# Side-chain changes in a minibinder against a Prochlorococcus uracil-DNA glycosylase

The target is a type-4 uracil-DNA glycosylase from Prochlorococcus, a member of an enzyme family that removes uracil from DNA. The modelled binding site consists mainly of a loop near the start of the chain and a neighboring helix.

Target sequence: MKRLVIGRGSVFADLLIIGEAPGAQEDLEGKPYVGKSGKLLNELLIQAGIDYKKDVYFCNVIKCRPPNNRKPTAREINIHKPWLLQQIKLVDPKFILLTGSTAMRAILEVKDPISNLRGQWIKQDGREIMIIFHPSYLLRFPSKEINKPYHLTLKDLENVSDRLYAV

Starting binder, 63 residues: QSPEERLLQRIIEILTGEDRDRFPPEMIDRVRELLSEYKRNPDNQEALRELFEMYKELIRILQ

A model of the two together, with the target as the first chain:
Amino acid sequence: MKRLVIGRGSVFADLLIIGEAPGAQEDLEGKPYVGKSGKLLNELLIQAGIDYKKDVYFCNVIKCRPPNNRKPTAREINIHKPWLLQQIKLVDPKFILLTGSTAMRAILEVKDPISNLRGQWIKQDGREIMIIFHPSYLLRFPSKEINKPYHLTLKDLENVSDRLYAV
Amino acid sequence: QSPEERLLQRIIEILTGEDRDRFPPEMIDRVRELLSEYKRNPDNQEALRELFEMYKELIRILQ
């Protein structure tokens, strides 16, 4: 039986971070972003100057771990999307950060590859949306060289930090 | 964290949890309005009081 992993973080958060789905550690603990990908994201948030304990709420498109950590199907996304949209409505963030293609396509009606949209701000429904690579992609391609996924993602998060803490 | 933050977190958990479909849309809309009002002004004690009354109603529906 898979555990529901709904979300965690500050209910006063101005930044909502949306990932793809719970992994094994998240399923075990019932909390999003506690596995390897989540730990890497937390480290990047800290490096970018974001106080994720105070300013961030975390959730995923899919609330249950997919079998064998496979990518969610379109049917699963459609089933969970009204749930995700209600979370967004209730948390009411000023900023949304979409991590990876699943989150991007669940929220936006775009056909572009994620590499074309990452690092750009999109305004939708009175909120500002930023797109980054999913942290699991960075785990597969861990080089920190300029213009590699790690470096690009840190730059994207610094952009988020600048906007989140602007006067 | 604060008792207020725990209350709001619990309300959000209930409304986005397994029983989310038990609640009338107008109740969800009212909670959303109150959460927004309280977030914009955490000194708004009336919004906080109404949120607590909404929480008690949510619990009653689950029983």
């Amino acid at each position: 039986m898979k555990r529901l992993v709904i979300g965690r973080g500050s209910v006063f958060a101005d930044l909502l971070i949306i990932g793809e789905a719970p992994g094994a550690q998240e399923d075990l603990e019932g909390k999003p972003y506690v596995g390897k990908s989540g730990k890497l994201l937390n480290e990047l948030l800290i490096q970018a100057g974001i106080d994720y304990k105070k300013d961030v709420y975390f959730c995923n498109v899919i609330k249950c771990r997919p079998p064998n950590n496979r990518k969610p199907t379109a049917r699963e996304i459609n089933i969970h999307k009204p749930w995700l949209l209600q979370q967004i409505k209730l948390v009411d963030p000023k900023f949304i950060l979409l991590t990876g293609s699943t989150a991007m396509r669940a929220i936006l009606e775009v056909k572009d590859p994620i590499s074309n949209l990452r690092g750009q701000w999109i305004k939708q429904d009175g909120r500002e949306i930023m797109i980054i690579f999913h942290p699991s992609y960075l785990l597969r391609f861990p080089s920190k060289e300029i213009n590699k996924p790690y470096h690009l993602t840190l730059k994207d998060l610094e952009n988020v930090s600048d906007r989140l803490y602007a006067v | 964290q604060s008792p207020e933050e725990r209350l709001l977190q619990r309300i959000i958990e209930i409304l986005t949890g397994e029983d989310r479909d038990r609640f009338p849309p107008e109740m969800i809309d009212r909670v959303r309005e109150l959460l927004s009002e309280y977030k914009r002004n955490p000194d708004n004690q009336e919004a906080l009081r109404e949120l607590f009354e909404m929480y008690k109603e949510l619990i009653r529906i689950l029983q």

All structures and binding effects described here are computed, and none has been measured.

In the starting model, binder helices 1 and 3 meet the target loop at V11 and F12. Binder residues L15, T16 and R20 lie along the target helix that carries W83, Q86, Q87 and L90. Each variant is built from, and compared with, the best design so far.

## 1. Y38R

Y38R is predicted to impair binding. Y38, in binder helix 3, rests against target F12, whereas the arginine variant cannot be placed reliably on the target. A flexible, charged chain may replace the ring poorly in this background. The starting design is retained.

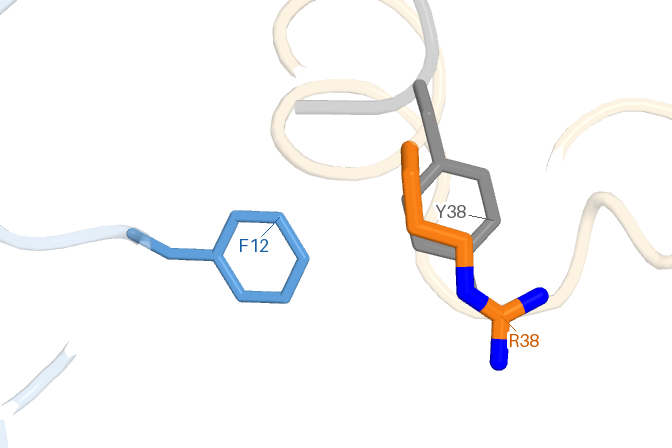
Y38R beside target F12, with the old side chain in gray, the new one in orange and target residues in blue. In every panel, a dashed line is a polar contact in that particular model; a bond that most other predictions lack is treated as absent in the text.

## 2. Q9F

Q9F leaves predicted affinity about the same. In binder helix 1, the glutamine contacts target V11, while phenylalanine also reaches G7, R8 and Y57. Binder L35 gains contact with target L90, but a backbone hydrogen bond between binder T16 and target W83 disappears, possibly offsetting the gains. The change is not kept.

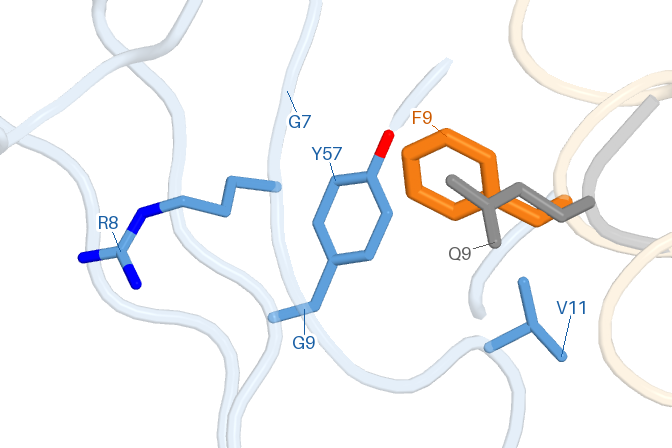
Q9F with target G7, R8, G9, V11 and Y57.

## 3. Q9F/G17S/P42R

With Q9F/G17S/P42R, predicted affinity increases. F9 again spreads across the target loop and Y57. Of the binder's loop positions, S17 only grazes target L4 and W83, much as glycine grazed W83, while R42 reaches target F12 where proline had no stable contact. Binder E13 and T16 also pick up target I6, although backbone hydrogen bonds to the target helix are lost. This comparison alone cannot divide the credit, and all three changes are carried forward.

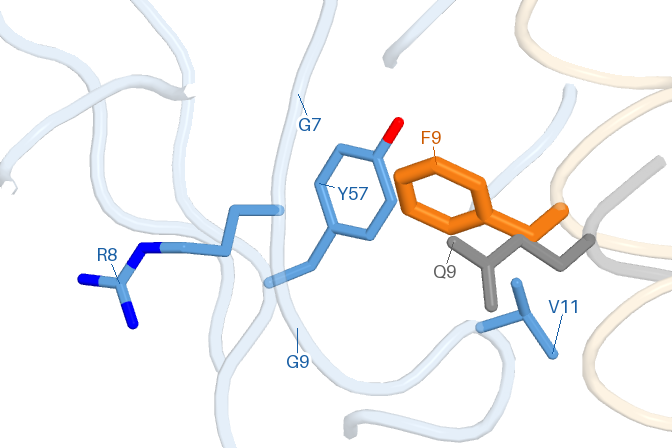
The Q9F change of this variant, with target G7, R8, G9, V11 and Y57.

## 4. R42P

The reversion R42P underperforms by a wide margin in silico. Restoring proline to the binder loop removes the contact with target F12. This isolates R42 as an important part of the preceding gain, perhaps because its long chain and flat, charged tip suit an aromatic ring. R42 stays.

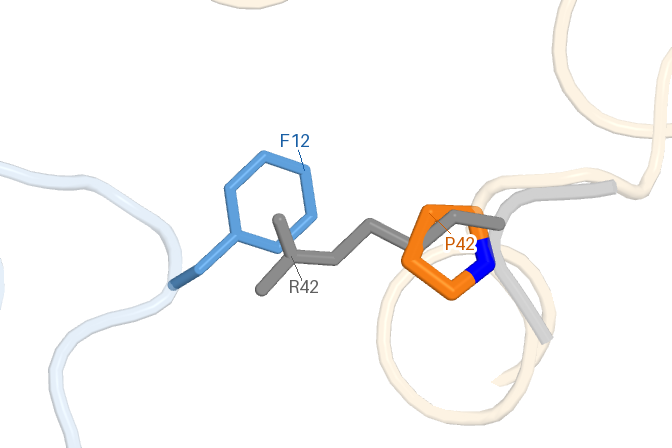
R42P near target F12.

## 5. L8Y

L8Y is expected to hurt binding. Either residue at this helix 1 position contacts target V11 and F12, so the larger ring finds no new partner. Elsewhere, binder S36 gains a hydrogen bond to target D92, and binder K39 a salt bridge to target D14. These contacts do not explain the decline, and L8 is retained.

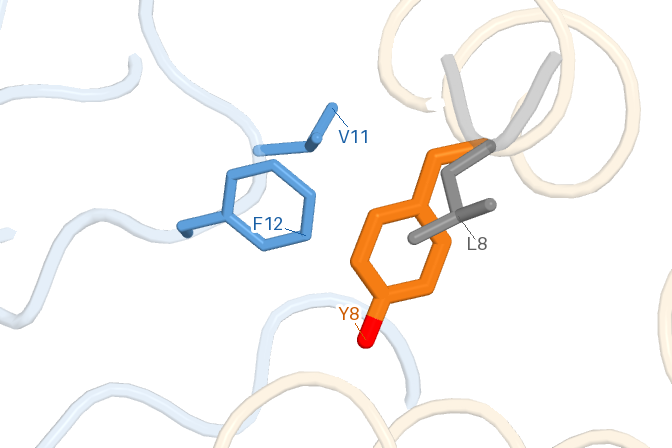
L8Y with target V11 and F12.

## 6. R42F

Predicted affinity decreases sharply with R42F. Where arginine lay against target F12, the phenylalanine variant has no dependable bound arrangement. An aromatic ring at this loop position apparently cannot stand in for arginine, and the change is dropped.

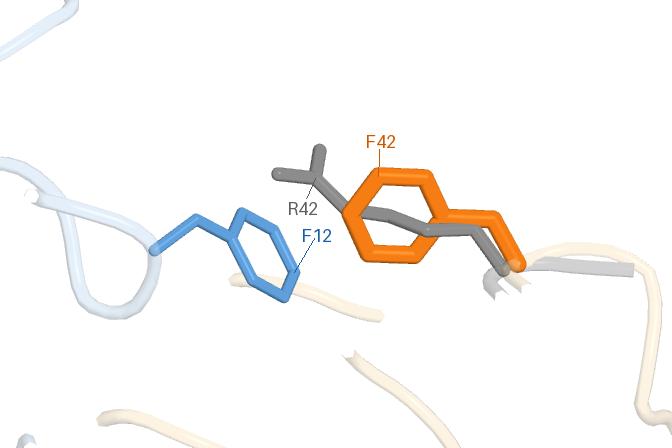
R42F and target F12.

## 7. Y38F

Y38F underperforms the best design so far in silico. Both rings meet target F12 from binder helix 3, and they differ only by a hydroxyl group. That group may suit a partly exposed position, but the contacts show no role for it. Y38 is kept.

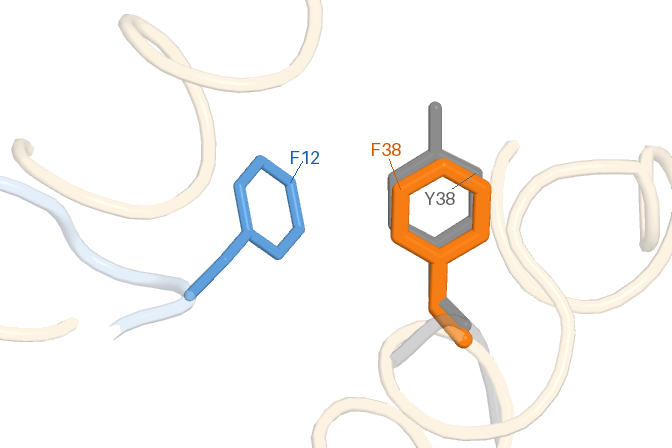
Y38F beside target F12.

## 8. T16S

T16S is predicted to improve binding. Threonine in binder helix 1 touches target I6, W83 and Q87, while serine keeps only Q87. Meanwhile, binder I12 gains contact with target V91. Removing a methyl group may let the helix settle more closely against this hydrophobic surface. S16 is carried forward.

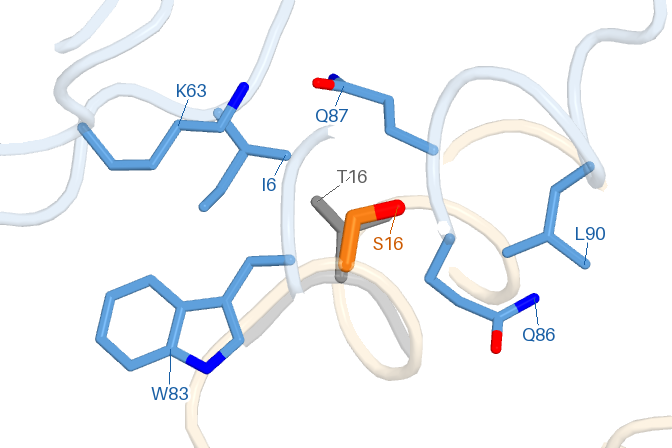
T16S among target I6, K63, W83, Q86, Q87 and L90.

## 9. F9H/I12M/K39A

F9H/I12M/K39A is expected to hurt binding severely, and its placement on the target is uncertain. Beforehand, binder F9 covers the target loop, I12 sits against target V11, L90 and V91, and K39 in helix 3 hydrogen-bonds to the backbone of target V11 and V91. A more polar ring, a more flexible hydrophobic chain or the missing amine could each be responsible. None of the changes is kept.

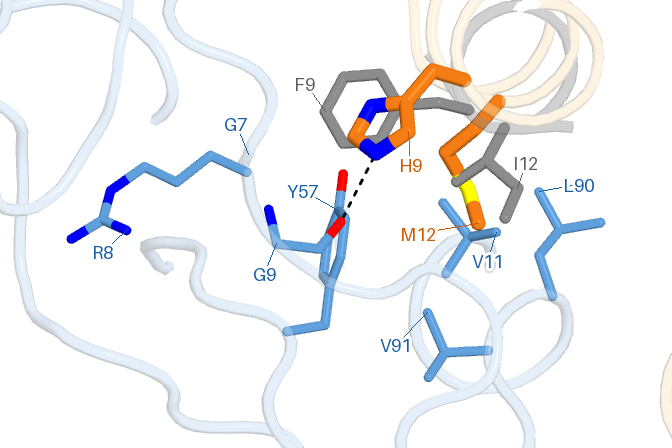
F9H and I12M with target G7, R8, G9, V11, Y57, L90 and V91.

## 10. R42W

R42W causes a large decrease in predicted affinity. Despite its size, tryptophan in the binder loop makes no lasting contact with the target, so the interaction with F12 is lost. Arginine remains.

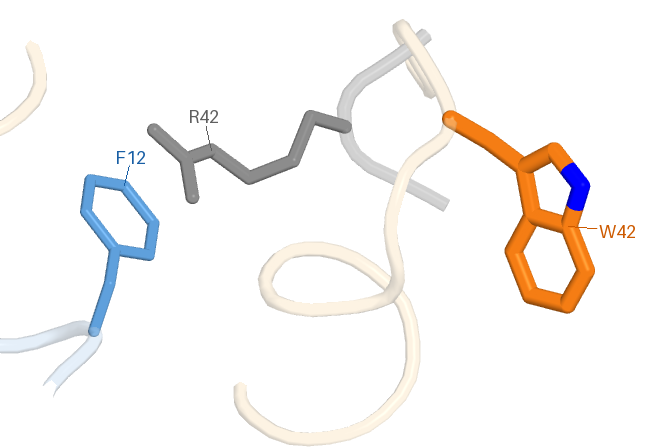
R42W near target F12.

## 11. E18P

E18P is predicted to improve binding greatly. Glutamate at the start of binder helix 2 contacts target W83, and proline contacts both W83 and L4. Its nonpolar ring plausibly suits these hydrophobic residues better than a carboxylate does, and its restricted backbone may steady the start of the helix. P18 is carried forward.

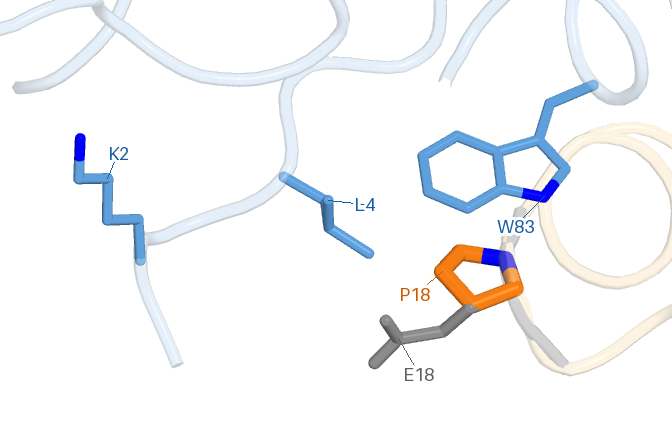
E18P with target K2, L4 and W83.

## 12. L8I/I11L/Y38R

L8I/I11L/Y38R roughly matches the best design so far in silico. Binder I8 preserves contact with target V11 and F12, position 11 stays off the interface, and R38 now rests on F12. Binder E4 and E5 gain contacts with the target loop, binder I12 loses target L90, and K39 shifts its backbone partners. Arginine at 38 thus appears tolerable in some settings, though the cause is not isolated. The variant is not adopted.

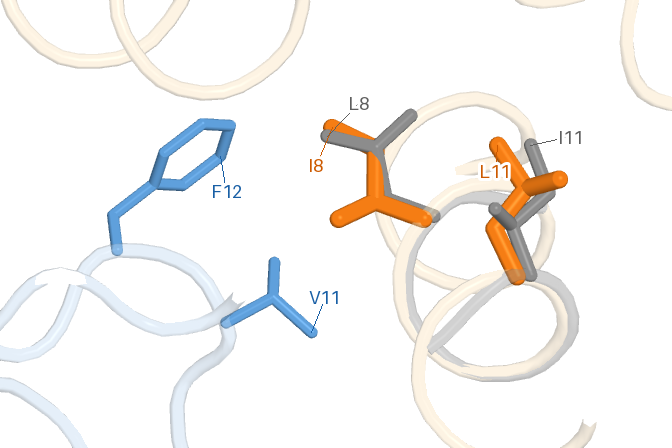
L8I and I11L with target V11 and F12.

## 13. L35I

Predicted affinity is essentially unchanged by L35I. Leucine in binder helix 3 lies against target L90, which isoleucine only brushes. Close contact from this position therefore seems to matter little. L35 stays.

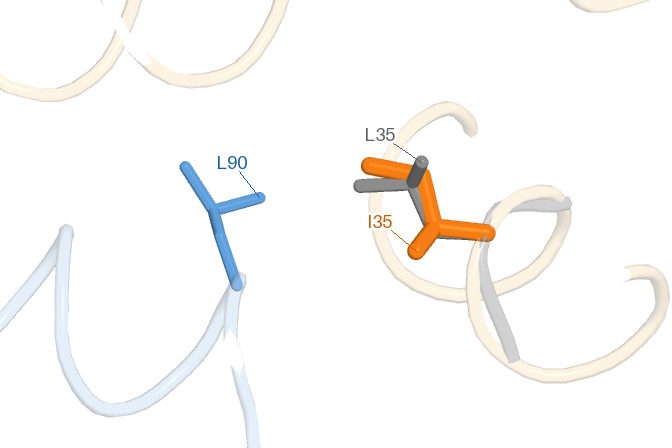
L35I beside target L90.

## 14. K39V

K39V is predicted to impair binding strongly. Valine preserves the contact from binder helix 3 to target F12, but it cannot make lysine's hydrogen bonds to the backbone of target V11, L90 and V91. Their loss is the likely cause, since they tie the binder to both the loop and the helix of the site. A new contact between binder R20 and target P82 does not compensate, and K39 is retained.

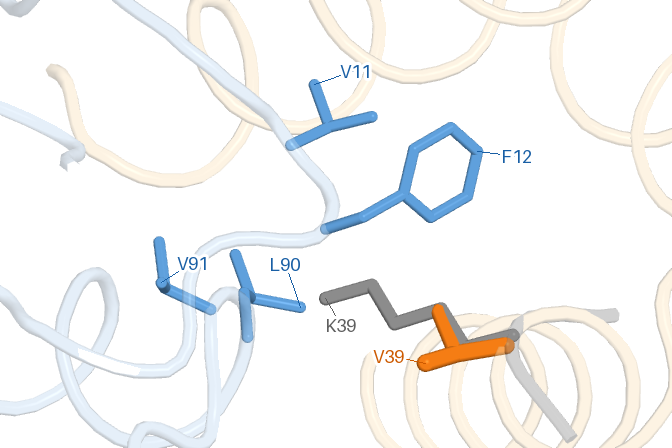
K39V with target V11, F12, L90 and V91.

## 15. S16W/P18M/Y38S

S16W/P18M/Y38S underperforms badly in silico and yields no trustworthy model of the complex. It adds bulk where binder S16 meets target Q87, replaces the proline against target L4 and W83, and removes a ring from beside target F12. Their separate effects are unknown, and all three changes are discarded.

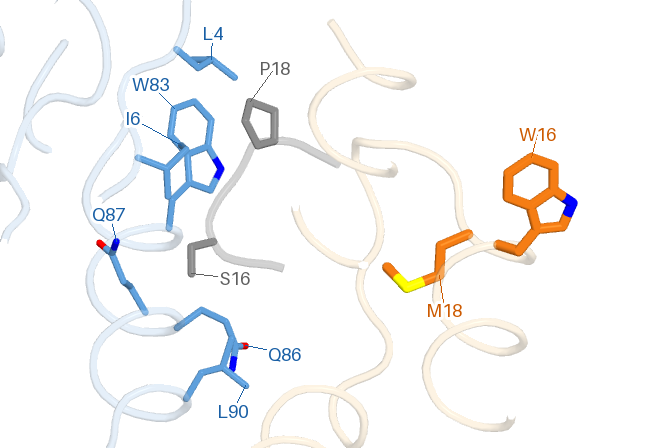
S16W and P18M laid onto the earlier design's pose, with target L4, I6, W83, Q86, Q87 and L90.

## 16. L15W

With L15W, predicted affinity decreases steeply. Leucine in binder helix 1 sits against target L90, whereas tryptophan only skims L90 and Q86. The indole is probably too bulky to fit here, even though binder R20 gains a hydrogen bond to the backbone of target P82. L15 is kept.

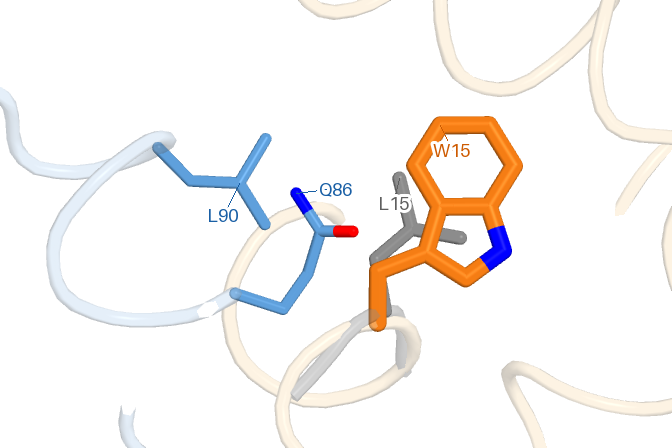
L15W with target Q86 and L90.

## 17. L15F/S16Y/S17M

L15F/S16Y/S17M is expected to hurt binding greatly. Binder L15 and S16 previously contact target L90 and Q87, and S17 lightly touches target L4, I6 and W83. With all three enlarged, no reliable binding mode emerges. Crowding against the target helix is plausible, but no single change can be blamed. The variant is set aside.

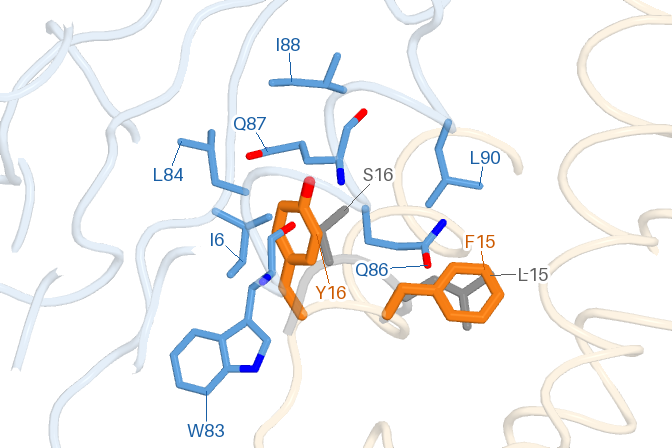
S16Y and L15F laid onto the earlier design's pose, with target residues including I6, W83, Q86, Q87 and L90.

## 18. R42W

R42W, now in the design containing P18, is predicted to impair binding. This time tryptophan does reach target F12 from the binder loop, and the penalty is smaller than in variant 10. Contact alone seems insufficient, suggesting that arginine's charge or flexibility also matters. R42 is retained.

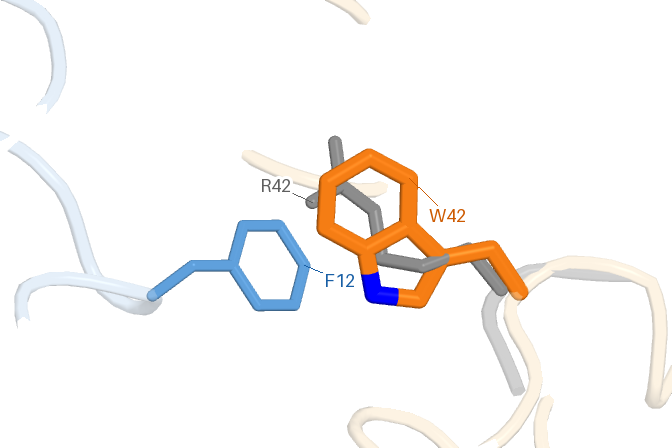
R42W with target F12.

## The final design and what the target favors

The best design overall is variant 11, which carries Q9F/T16S/G17S/E18P/P42R. It far outperforms the starting design in silico, and its interface is predicted with confidence.

Final sequence: QSPEERLLFRIIEILSSPDRDRFPPEMIDRVRELLSEYKRNRDNQEALRELFEMYKELIRILQ

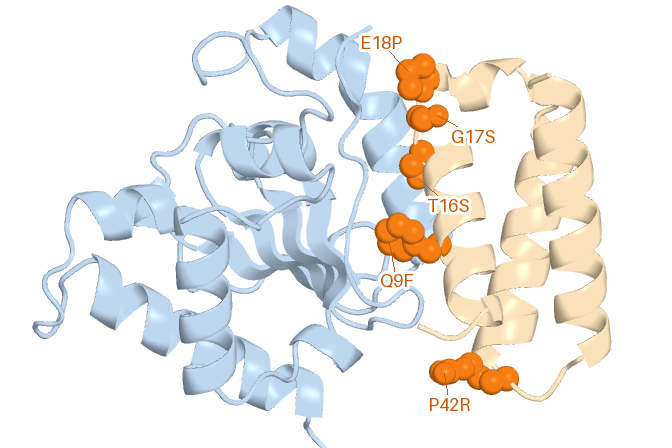
The final complex, with the target in pale blue, the binder in pale orange and side chains that differ from the start as orange spheres.

Around target F12, the predictions favor long, positively charged binder residues: lysine at 39, which also hydrogen-bonds to the target backbone, and arginine at 42. Leucine at 8 and tyrosine at 38 complete this patch, although isoleucine and arginine are tolerated there in one combination. Binder F9 covers the adjoining loop and I12 bridges target V11, L90 and V91, but neither has a separately demonstrated benefit.

Along the target helix, the predictions favor compact side chains: leucine at 15 against target L90, serine at 16 against Q87, and proline at 18 against W83 and nearby L4. Binder position 35 accepts leucine or isoleucine.

The predictions disfavor proline, phenylalanine or tryptophan at 42, valine at 39, tyrosine at 8 and phenylalanine at 38. They also weigh against tryptophan at 15 and combinations that add bulk across positions 15 to 17.